# Reading a Binding Site: A Nanobody Against CutA

The target is the divalent-cation tolerance protein CutA, a small and widely conserved protein; the sequence used here may be one domain of it. The binder is a nanobody, a single antibody domain that reaches its target mainly through three loops, CDR1, CDR2 and CDR3. All the structures below are computed models, and each change in binding is likewise predicted, not measured. Whether any of these designs really binds is unknown.

Target sequence: MILVTAPKGKGVEIARKLVEARIAACVNVGNVKSIYWWQGKIEEDDEEILVIKTRLELVDKIVEYVKRIHPYQVPEIIILPIIGGYEEYLRWVRENTRK

Starting nanobody sequence: QVQLVESGGGLVQAGGSLRLSCAASGSISSIFSMGWYRQAPGKERELVAAIRIKKGSTYYADSVKGRFTISRDNAKNTVYLQMNSLKPEDTAVYYCAAKLGRGEGPYWGQGTQVTVSS

Computed backbone of the complex, before any changes:
């Protein structure tokens, strides 16, 4: 599972491309408020978060693909292991990603 | 690839005004922030003013606060620095900078000379 944050409107574009390329089985796109330091102040942005479900073998391909198409120079890309889940869903993820 | 073109520098008497412009072009989908840095001879490059392109949030160095104003024209991908009440200490090469995200690694312009005579 991979978390990516993108500007509003850009997350859906990235998600569609990942699924079309068959390197992600599903991408949830949600609204998120990002809070961070900018030039000595706390800034708040409305952004999109991508929850990317794929096979472990495709993680590096997704990271490279997102780096190429993401509008940020240093995008947020965080990798989380799926330690378990509903087996029929996990099988569906394997079946809906390219070999 | 982002290209930045500065203009508007020159020679001005103390107390005078100048307006700098920086136009961004190239293969860009969005710009996170733009700003102006300056470098006087023998000194380090310092941030003078910055603006968040979409939000409009601004930053000013203490040395220019109240005298300089940064603004944007998003339709032209251009930012301006209005410099009023200029002092000899403001003499420097002024560089435009742009960032495409919160991460480091701004794109730099070539710089424009501002000289304030006493």

Residues are numbered sequentially along each chain, so nanobody numbers may differ from standard antibody schemes.

The site poses a mixed chemical problem. Strands of the target present two aromatic residues, Y36 and W38, beside a group of acids, E43, E44, D45 and E47. Nearby loops add P7, P71, Y72, Q73 and V74, which are mostly nonpolar or uncharged, and a helix contributes K10. A binder has to satisfy charge in one place and cover greasy surface in another.

The starting nanobody divides the work among its loops. In CDR1, F32 packs against the target's Y36 and W38. In CDR2, A50 packs on W38, Y59 on Q39, and R52 combines packing on W38 with a hydrogen bond to Y36 and salt bridges to E43 and D45. In CDR3, R102 packs on Y36 and pairs with E47, while the backbone of G105 hydrogen-bonds to Q73. This design is the first template. Each trial changes the current template, and a variant replaces it only if it is predicted to be better.

## Trial 1: K55R/S57K/G101W

Two mutations fall in CDR2 and one in CDR3. In the template, K55 forms a salt bridge with the target's E43 and hydrogen-bonds to the backbone of E44. S57 hydrogen-bonds to E43, and G101 only grazes Y72. K55R keeps the positive charge, S57K adds one, and G101W replaces the smallest residue with the largest.

The combination is predicted to be deleterious, and the template stays. The model settles on no reliable placement for the variant, so its new contacts can't be read. Added bulk at 57 and 101 is a plausible cause, but the three mutations are not separated.

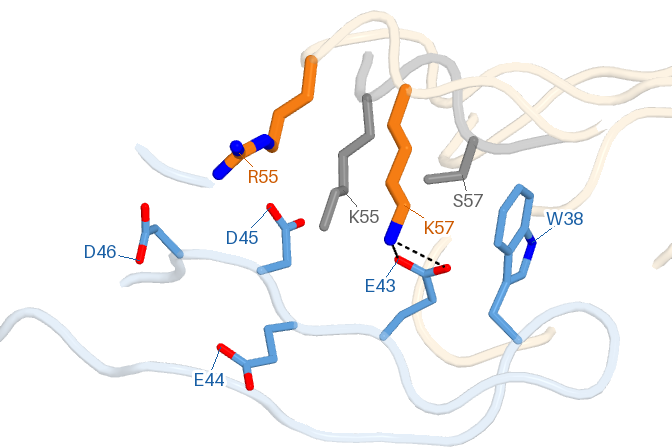
Close-up of K55R and S57K near target residues W38, E43, E44, D45 and D46, with old side chains in gray, new ones in orange and the target's residues in blue. Here and below, any dashes link polar atoms that lie close in one sampled model; the discussion ignores those that don't recur across predictions.

## Trial 2: S30G/R52A

S30, in CDR1, makes slight contact with the target's P71. R52, in CDR2, does far more: it packs on W38, hydrogen-bonds to Y36 and forms salt bridges with E43 and D45. The mutations trim both side chains.

This pair is predicted to be deleterious, so the template is unchanged. No dependable pose emerges for it. Alanine carries no charge to pair with the acids, which probably matters more than the small change at 30, though the trial can't prove it.

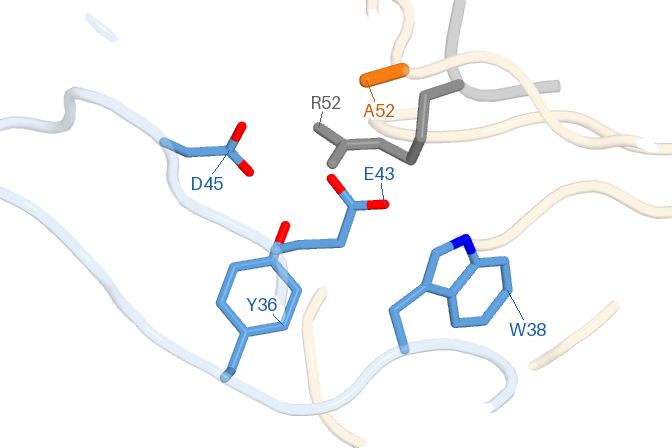
Close-up of R52A near target residues Y36, W38, E43 and D45.

## Trial 3: S30I/S33L

Both mutations put larger, nonpolar side chains in CDR1. Before the change, S30 lightly touches the target's P71, and S33 lightly touches W38. Nonpolar neighbors might seem to invite nonpolar replacements.

Prediction finds the double mutant deleterious, and the template is kept. The variant's position on the target is uncertain, and the faint original contacts don't explain the loss. Nor does the trial show which mutation is responsible.

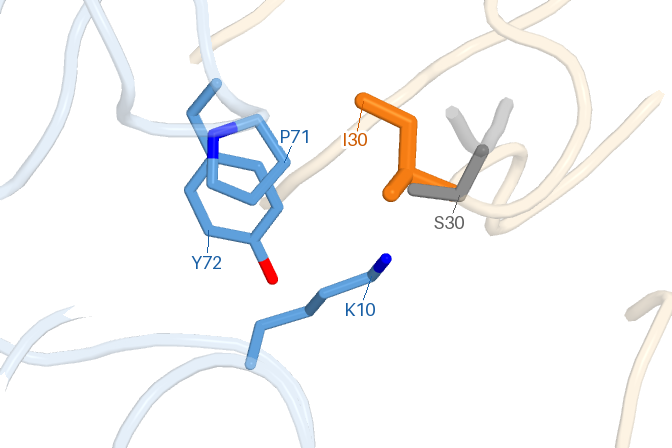
Close-up of S30I near target residues K10, P71 and Y72.

## Trial 4: F32Y

F32 sits in CDR1 and packs on the target's Y36 and W38. Tyrosine keeps the aromatic ring and adds a hydroxyl group.

The mutation is predicted to be neutral, and the template remains as it was. Y32 still packs on both aromatics and gains a hydrogen bond to Y36, while K55 elsewhere loses its salt bridge with E43. The gain and the loss may offset each other.

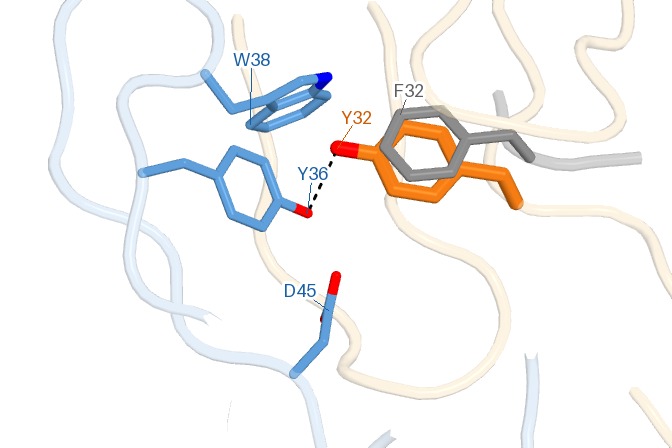
Close-up of F32Y near target residues Y36, W38 and D45.

## Trial 5: T58K/E104A

T58, in CDR2, hydrogen-bonds to the target's K41 through its own backbone. E104, in CDR3, lightly touches Q73 and V74. One mutation introduces a positive charge; the other removes a negative one.

Together they are predicted to be beneficial, and both enter the template. K58 keeps the backbone bond to K41, so the contacts show no distinct role for its new side chain. A104 now packs on Q73, L100 gains a backbone-to-backbone hydrogen bond with Q73, and S30 packs on P71. A small, uncharged residue at 104 may suit this loop surface better, but the credit can't be divided.

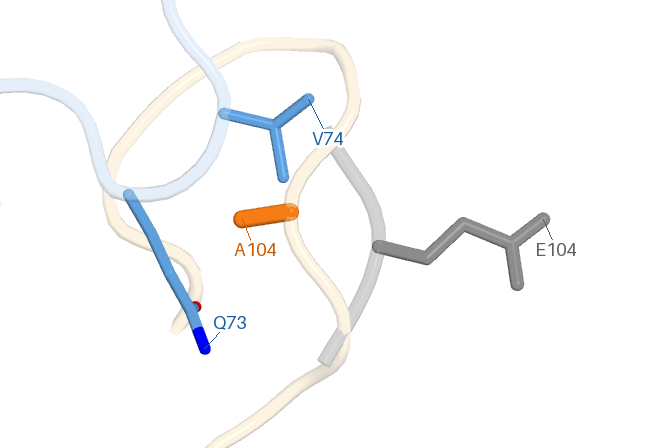
Close-up of E104A near target residues Q73 and V74.

## Trial 6: S30I/F32Y/G105R

In the current template, S30 packs on the target's P71, F32 packs on Y36 and W38, and G105 only brushes Q73. The mutations enlarge a CDR1 side chain, add a hydroxyl to its aromatic neighbor and place an arginine in CDR3.

The set is predicted to be beneficial, and all three mutations are carried forward. I30 packs on P7, K10 and P71, a wider footprint than serine had. Y32 keeps its aromatic packing and hydrogen-bonds to Y36, while R105 still only brushes Q73. The larger nonpolar surface at 30 is a reasonable explanation, though not an isolated one.

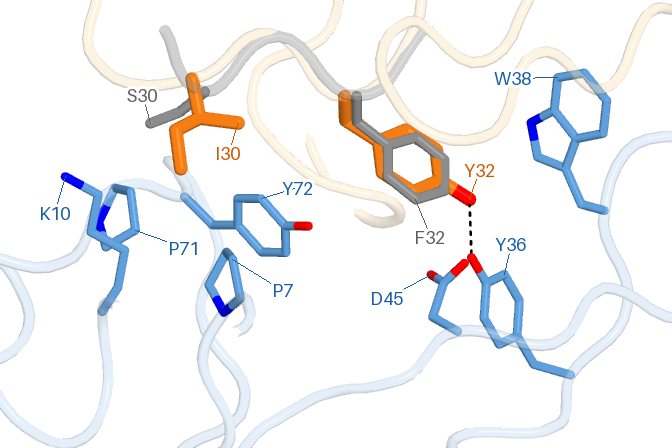
Close-up of F32Y and S30I near target residues P7, K10, Y36, W38, D45, P71 and Y72.

## Trial 7: R52I/R102K

Two arginines change. R52 packs on the target's W38, hydrogen-bonds to Y36 and pairs with E43 and D45. R102 packs on Y36 and now pairs with both D45 and E47. Isoleucine gives up the charge; lysine keeps it.

The result is predicted to be deleterious, and the template holds. I52 packs on W38 and E43 but loses the hydrogen bond and both salt bridges. K102 keeps Y36 and E47 but loses D45. S57 also stops packing on W38, although K55 gains a salt bridge with E43. The likely problem is acids left with fewer charged partners.

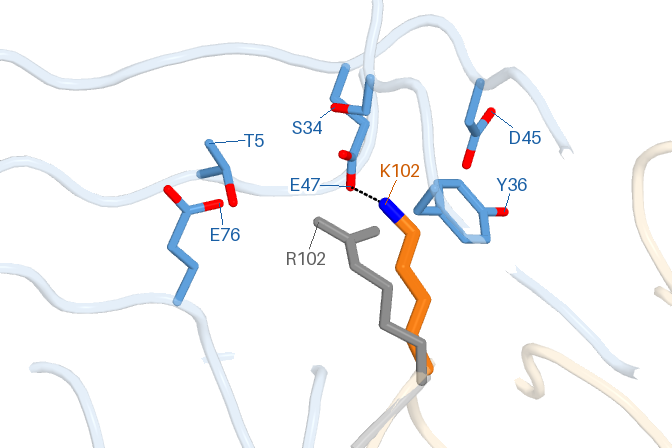
Close-up of R102K near target residues T5, S34, Y36, D45, E47 and E76.

## Trial 8: S33D/R102S/A104T

S33 has no steady contact with the target. R102 packs on Y36 and forms salt bridges with D45 and E47, and A104 packs on Q73. The mutations add an acid in CDR1, remove a positive charge from CDR3 and slightly enlarge position 104.

The triple mutant is predicted to be strongly deleterious, leaving the template in place. The modelled complex is too uncertain to yield contacts. Serine can't replace arginine's charge opposite D45 and E47, a likely contributor among three changes.

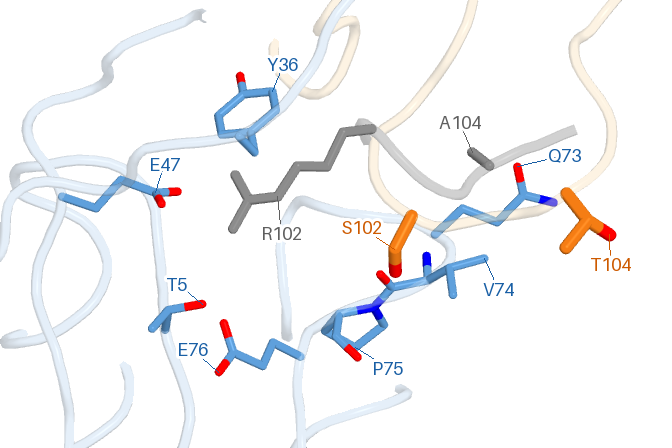
Close-up of R102S and A104T, with the variant laid onto the earlier design's pose, near target residues T5, Y36, E47, Q73, V74, P75 and E76.

## Trial 9: Y32M/I51W/K58I

Y32 packs on the target's Y36 and W38 and hydrogen-bonds to Y36. I51 lightly touches W38, and K58 lightly touches W38 and K41. All three replacements are nonpolar or largely so, and only the one at 51 is aromatic.

This combination is predicted to be strongly deleterious, and the template stands. No trustworthy arrangement is found. Losing the aromatic ring at 32 may hurt, but the bulk at 51 and the lost charge at 58 remain possible causes too.

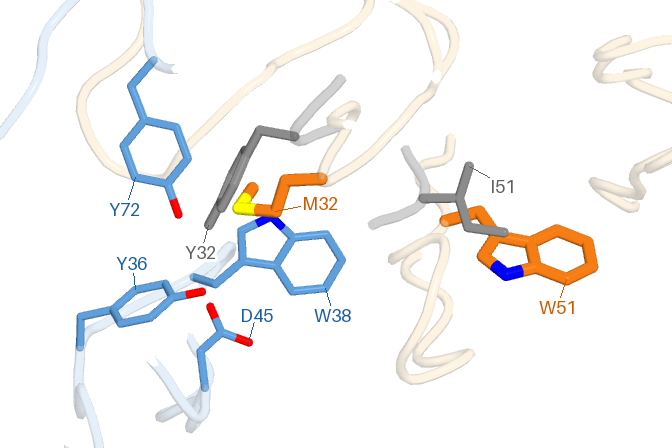
Close-up of Y32M and I51W near target residues Y36, W38, D45 and Y72.

## Trial 10: I30V

I30 packs on the target's P7, K10 and P71. Valine is slightly smaller but still nonpolar and branched.

The mutation is predicted to be neutral, so isoleucine stays in the template. V30 keeps all three contacts and adds Y72, which Y32 now packs on as well. The similar character of the two side chains probably explains the similar outcome.

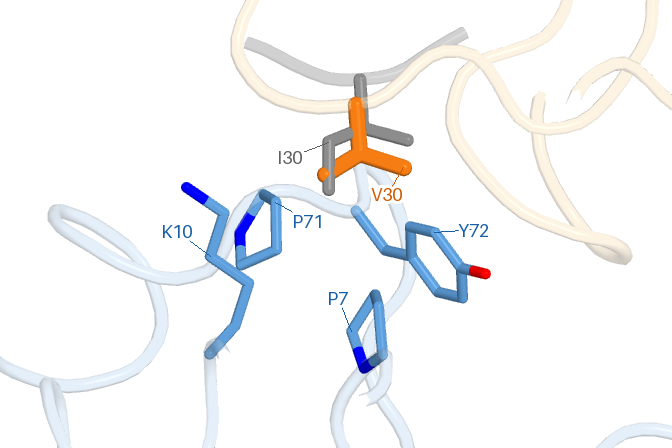
Close-up of I30V near target residues P7, K10, P71 and Y72.

## Trial 11: R52M/K55Y/A104F

R52 packs on the target's W38, hydrogen-bonds to Y36 and pairs with E43 and D45. The side chain of K55 hydrogen-bonds to the backbone of E44, and A104 packs on Q73. The mutations remove two positive charges and put a large aromatic at 104.

Predicted binding suffers badly: the set is strongly deleterious, and the template is retained. The new side chains can't be placed with confidence. Losing positive charge near the acids is a likely factor, with the bulk at 104 another candidate.

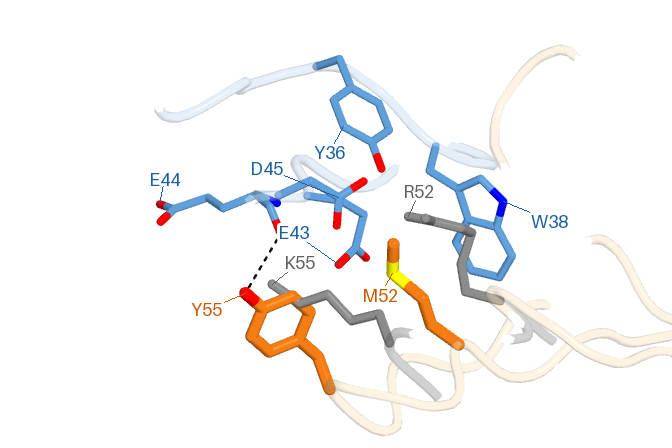
Close-up of R52M and K55Y near target residues Y36, W38, E43, E44 and D45.

## Trial 12: I30T/R102H/A104L

I30 covers the target's P7, K10 and P71. R102 packs on Y36 and pairs with D45 and E47, while A104 packs on Q73. Threonine is more polar than isoleucine, histidine is usually less charged than arginine, and leucine is bulkier than alanine.

The trial is predicted to be strongly deleterious, and the template doesn't change. Its pose is unreliable. Weaker positive charge at 102 may be part of the reason, but no single mutation can be blamed.

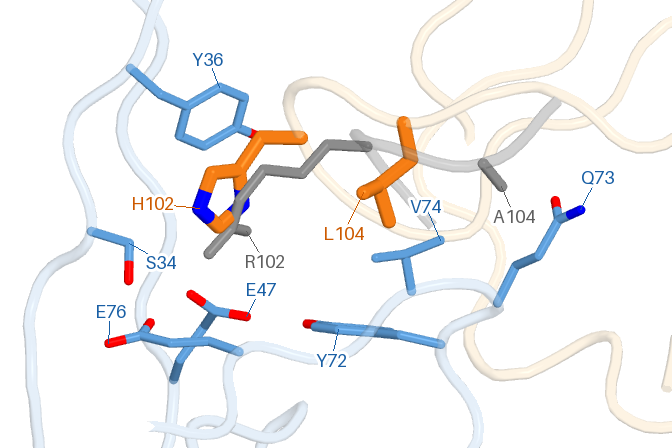
Close-up of R102H and A104L near target residues S34, Y36, E47, Y72, Q73, V74 and E76.

## Trial 13: G101L/Y107L

Both positions lie in CDR3 and have little contact with the target: G101 grazes Y72, and Y107 grazes Q73. Leucine adds a side chain at 101 and removes an aromatic ring at 107.

Despite those modest contacts, the pair is predicted to be strongly deleterious, and the template persists. The model gives no clear binding position, and the original contacts don't account for so large a loss. Glycine's unusual flexibility may matter to the loop, but that remains a guess.

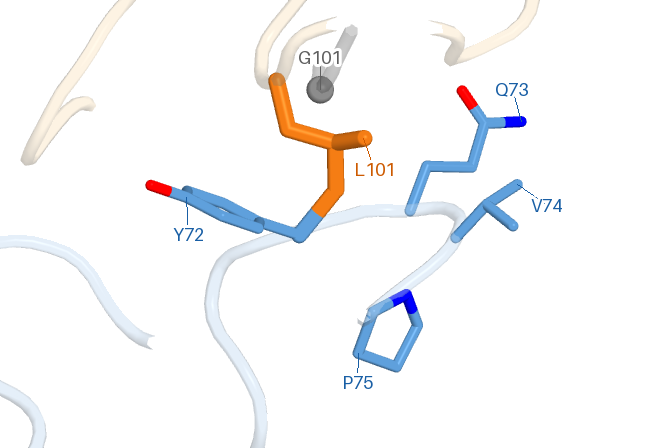
Close-up of G101L near target residues Y72, Q73, V74 and P75.

## Trial 14: S57F

S57, in CDR2, packs on the target's W38 and hydrogen-bonds to E43. Phenylalanine offers a large aromatic ring beside that tryptophan but has no polar group on its side chain.

This single mutation is predicted to be strongly deleterious, so serine remains in the template. No firm pose is available to show where the ring goes. The simplest inference is that the space at 57 suits a small side chain.

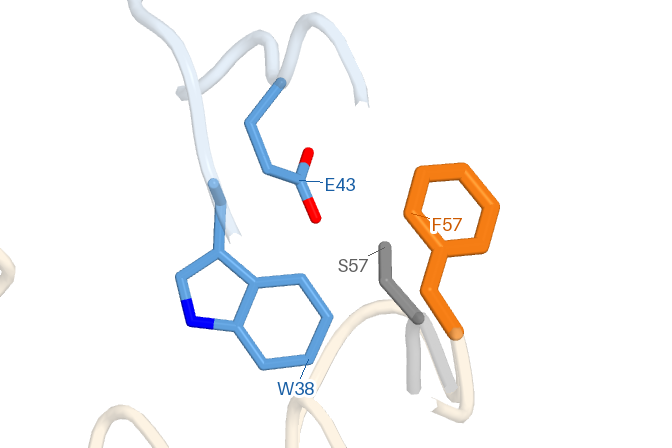
Close-up of S57F near target residues W38 and E43.

## Trial 15: I30M/I51T

I30 packs on the target's P7, K10 and P71, and I51 makes slight contact with W38. Methionine is nonpolar and flexible; threonine is smaller and more polar than isoleucine.

The pair is predicted to be neutral, and the template is left alone. M30 keeps the old contacts and adds Y72, while T51 still only skims W38. Position 30 seems to accept another nonpolar shape, although opposing effects at the two sites could be hidden.

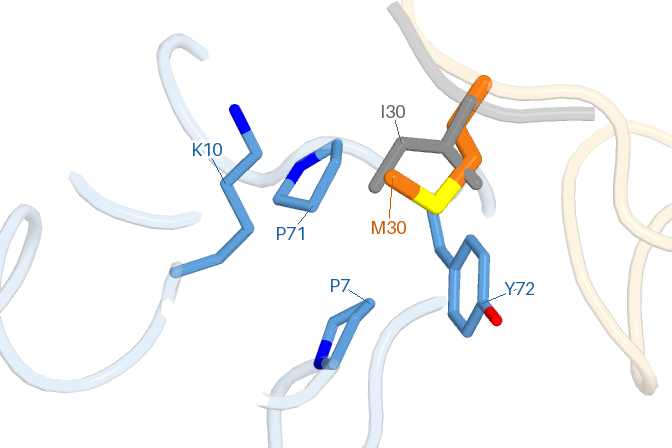
Close-up of I30M near target residues P7, K10, P71 and Y72.

## Trial 16: Y32Q

Y32 packs on the target's Y36 and W38 and hydrogen-bonds to Y36. Glutamine can still form hydrogen bonds but has no aromatic ring.

The mutation is predicted to be deleterious, and tyrosine stays in the template. Q32 hydrogen-bonds to Y36 and D45 but no longer packs on the aromatics. Elsewhere, S33 packs on W38 and the backbone of R105 bonds to Q73, while L100 loses its backbone bond with Q73 and R102 its salt bridge with D45. New hydrogen bonds apparently don't make up for the lost aromatic packing and the other losses.

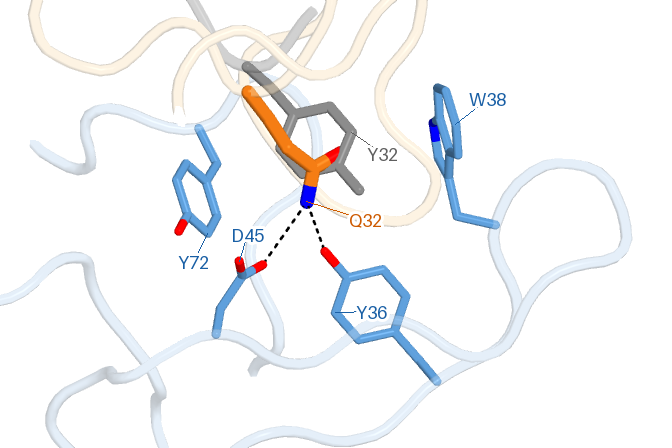
Close-up of Y32Q near target residues Y36, W38, D45 and Y72.

## Trial 17: G103P

G103, in CDR3, barely reaches the target's V74. Proline adds a nonpolar ring and makes the backbone more rigid.

The mutation is predicted to be beneficial, and P103 joins the template. It packs on V74, and the backbone of R105 gains a hydrogen bond to Q73. Added nonpolar surface beside valine is a likely reason.

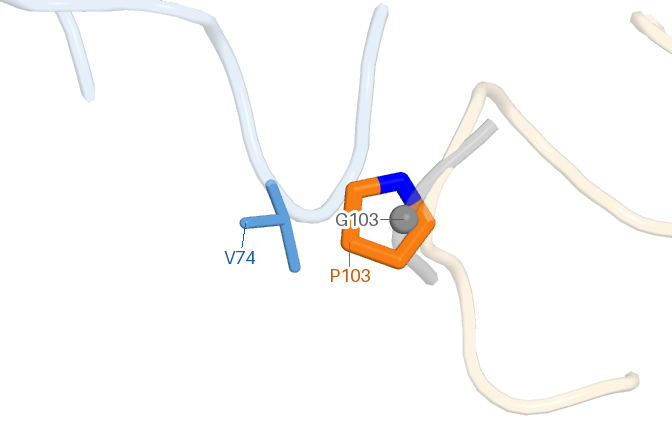
Close-up of G103P near target residue V74.

## Trial 18: S57E/L100G/G101L

S57 packs on the target's W38 and hydrogen-bonds to E43. L100 shares a backbone-to-backbone hydrogen bond with Q73, and G101 lightly touches Y72. The mutations introduce an acid in CDR2 and swap the sizes of two neighboring residues in CDR3.

The combination is predicted to be strongly deleterious, and the template is unchanged. Its placement is unresolved. A negative charge at 57 would probably be repelled by E43, but the two CDR3 changes may contribute as well.

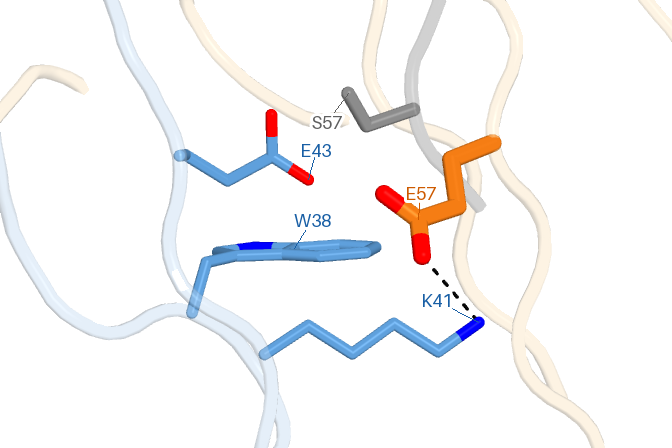
Close-up of S57E near target residues W38, K41 and E43.

## The final design

The best design is the template that includes G103P. Relative to the starting nanobody it carries S30I, F32Y, T58K, E104A, G105R and G103P, and its predicted improvement over that start is large. Its modelled interface is held with moderate confidence.

Final nanobody sequence: QVQLVESGGGLVQAGGSLRLSCAASGSISIIYSMGWYRQAPGKERELVAAIRIKKGSKYYADSVKGRFTISRDNAKNTVYLQMNSLKPEDTAVYYCAAKLGRPARPYWGQGTQVTVSS

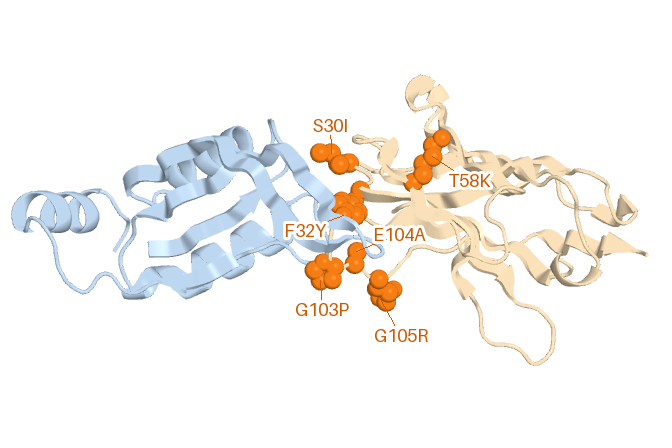
The whole final complex, with the target in pale blue, the binder in pale orange and the side chains that differ from the start shown as orange spheres.

## What this target wants from a binder

The predictions favor positive charge facing the target's acids. R52 reaches E43 and D45, and R102 reaches D45 and E47; both also pack on aromatics. Every trial that replaces either arginine is predicted to be deleterious, but always alongside another mutation, so the case is consistent, not proven. K55 adds a side-chain bond to the backbone of E44, and its replacements are likewise untested alone.

Position 32 favors an aromatic side chain against Y36 and W38. Phenylalanine and tyrosine are predicted to be about equal when compared directly, while glutamine alone is worse. Position 30 appears to favor a nonpolar side chain near P7, K10 and P71: isoleucine and valine are predicted to be interchangeable, and methionine looks similar in a paired trial. Isoleucine also appears in one deleterious pair, so it can't rescue every combination.

Small residues matter too. S57 is best left alone, since phenylalanine by itself is predicted to be strongly deleterious and the lysine and glutamate combinations also fail to improve binding. Alanine at 104 belongs to a beneficial pair, while groups with threonine, leucine or phenylalanine there fare badly. Larger residues at G101 also appear only in deleterious groups. For both positions, caution is wiser than a firm rule.

Along the loop containing Q73 and V74, the predictions favor P103, the one CDR3 change shown to help by itself, together with backbone bonds from L100 and R105. The benefits of K58 and of R105's side chain remain unresolved. The broad lesson is to keep the arginines and the aromatic residue at 32, add nonpolar surface where the target is nonpolar, and avoid bulk at positions where a small residue already fits.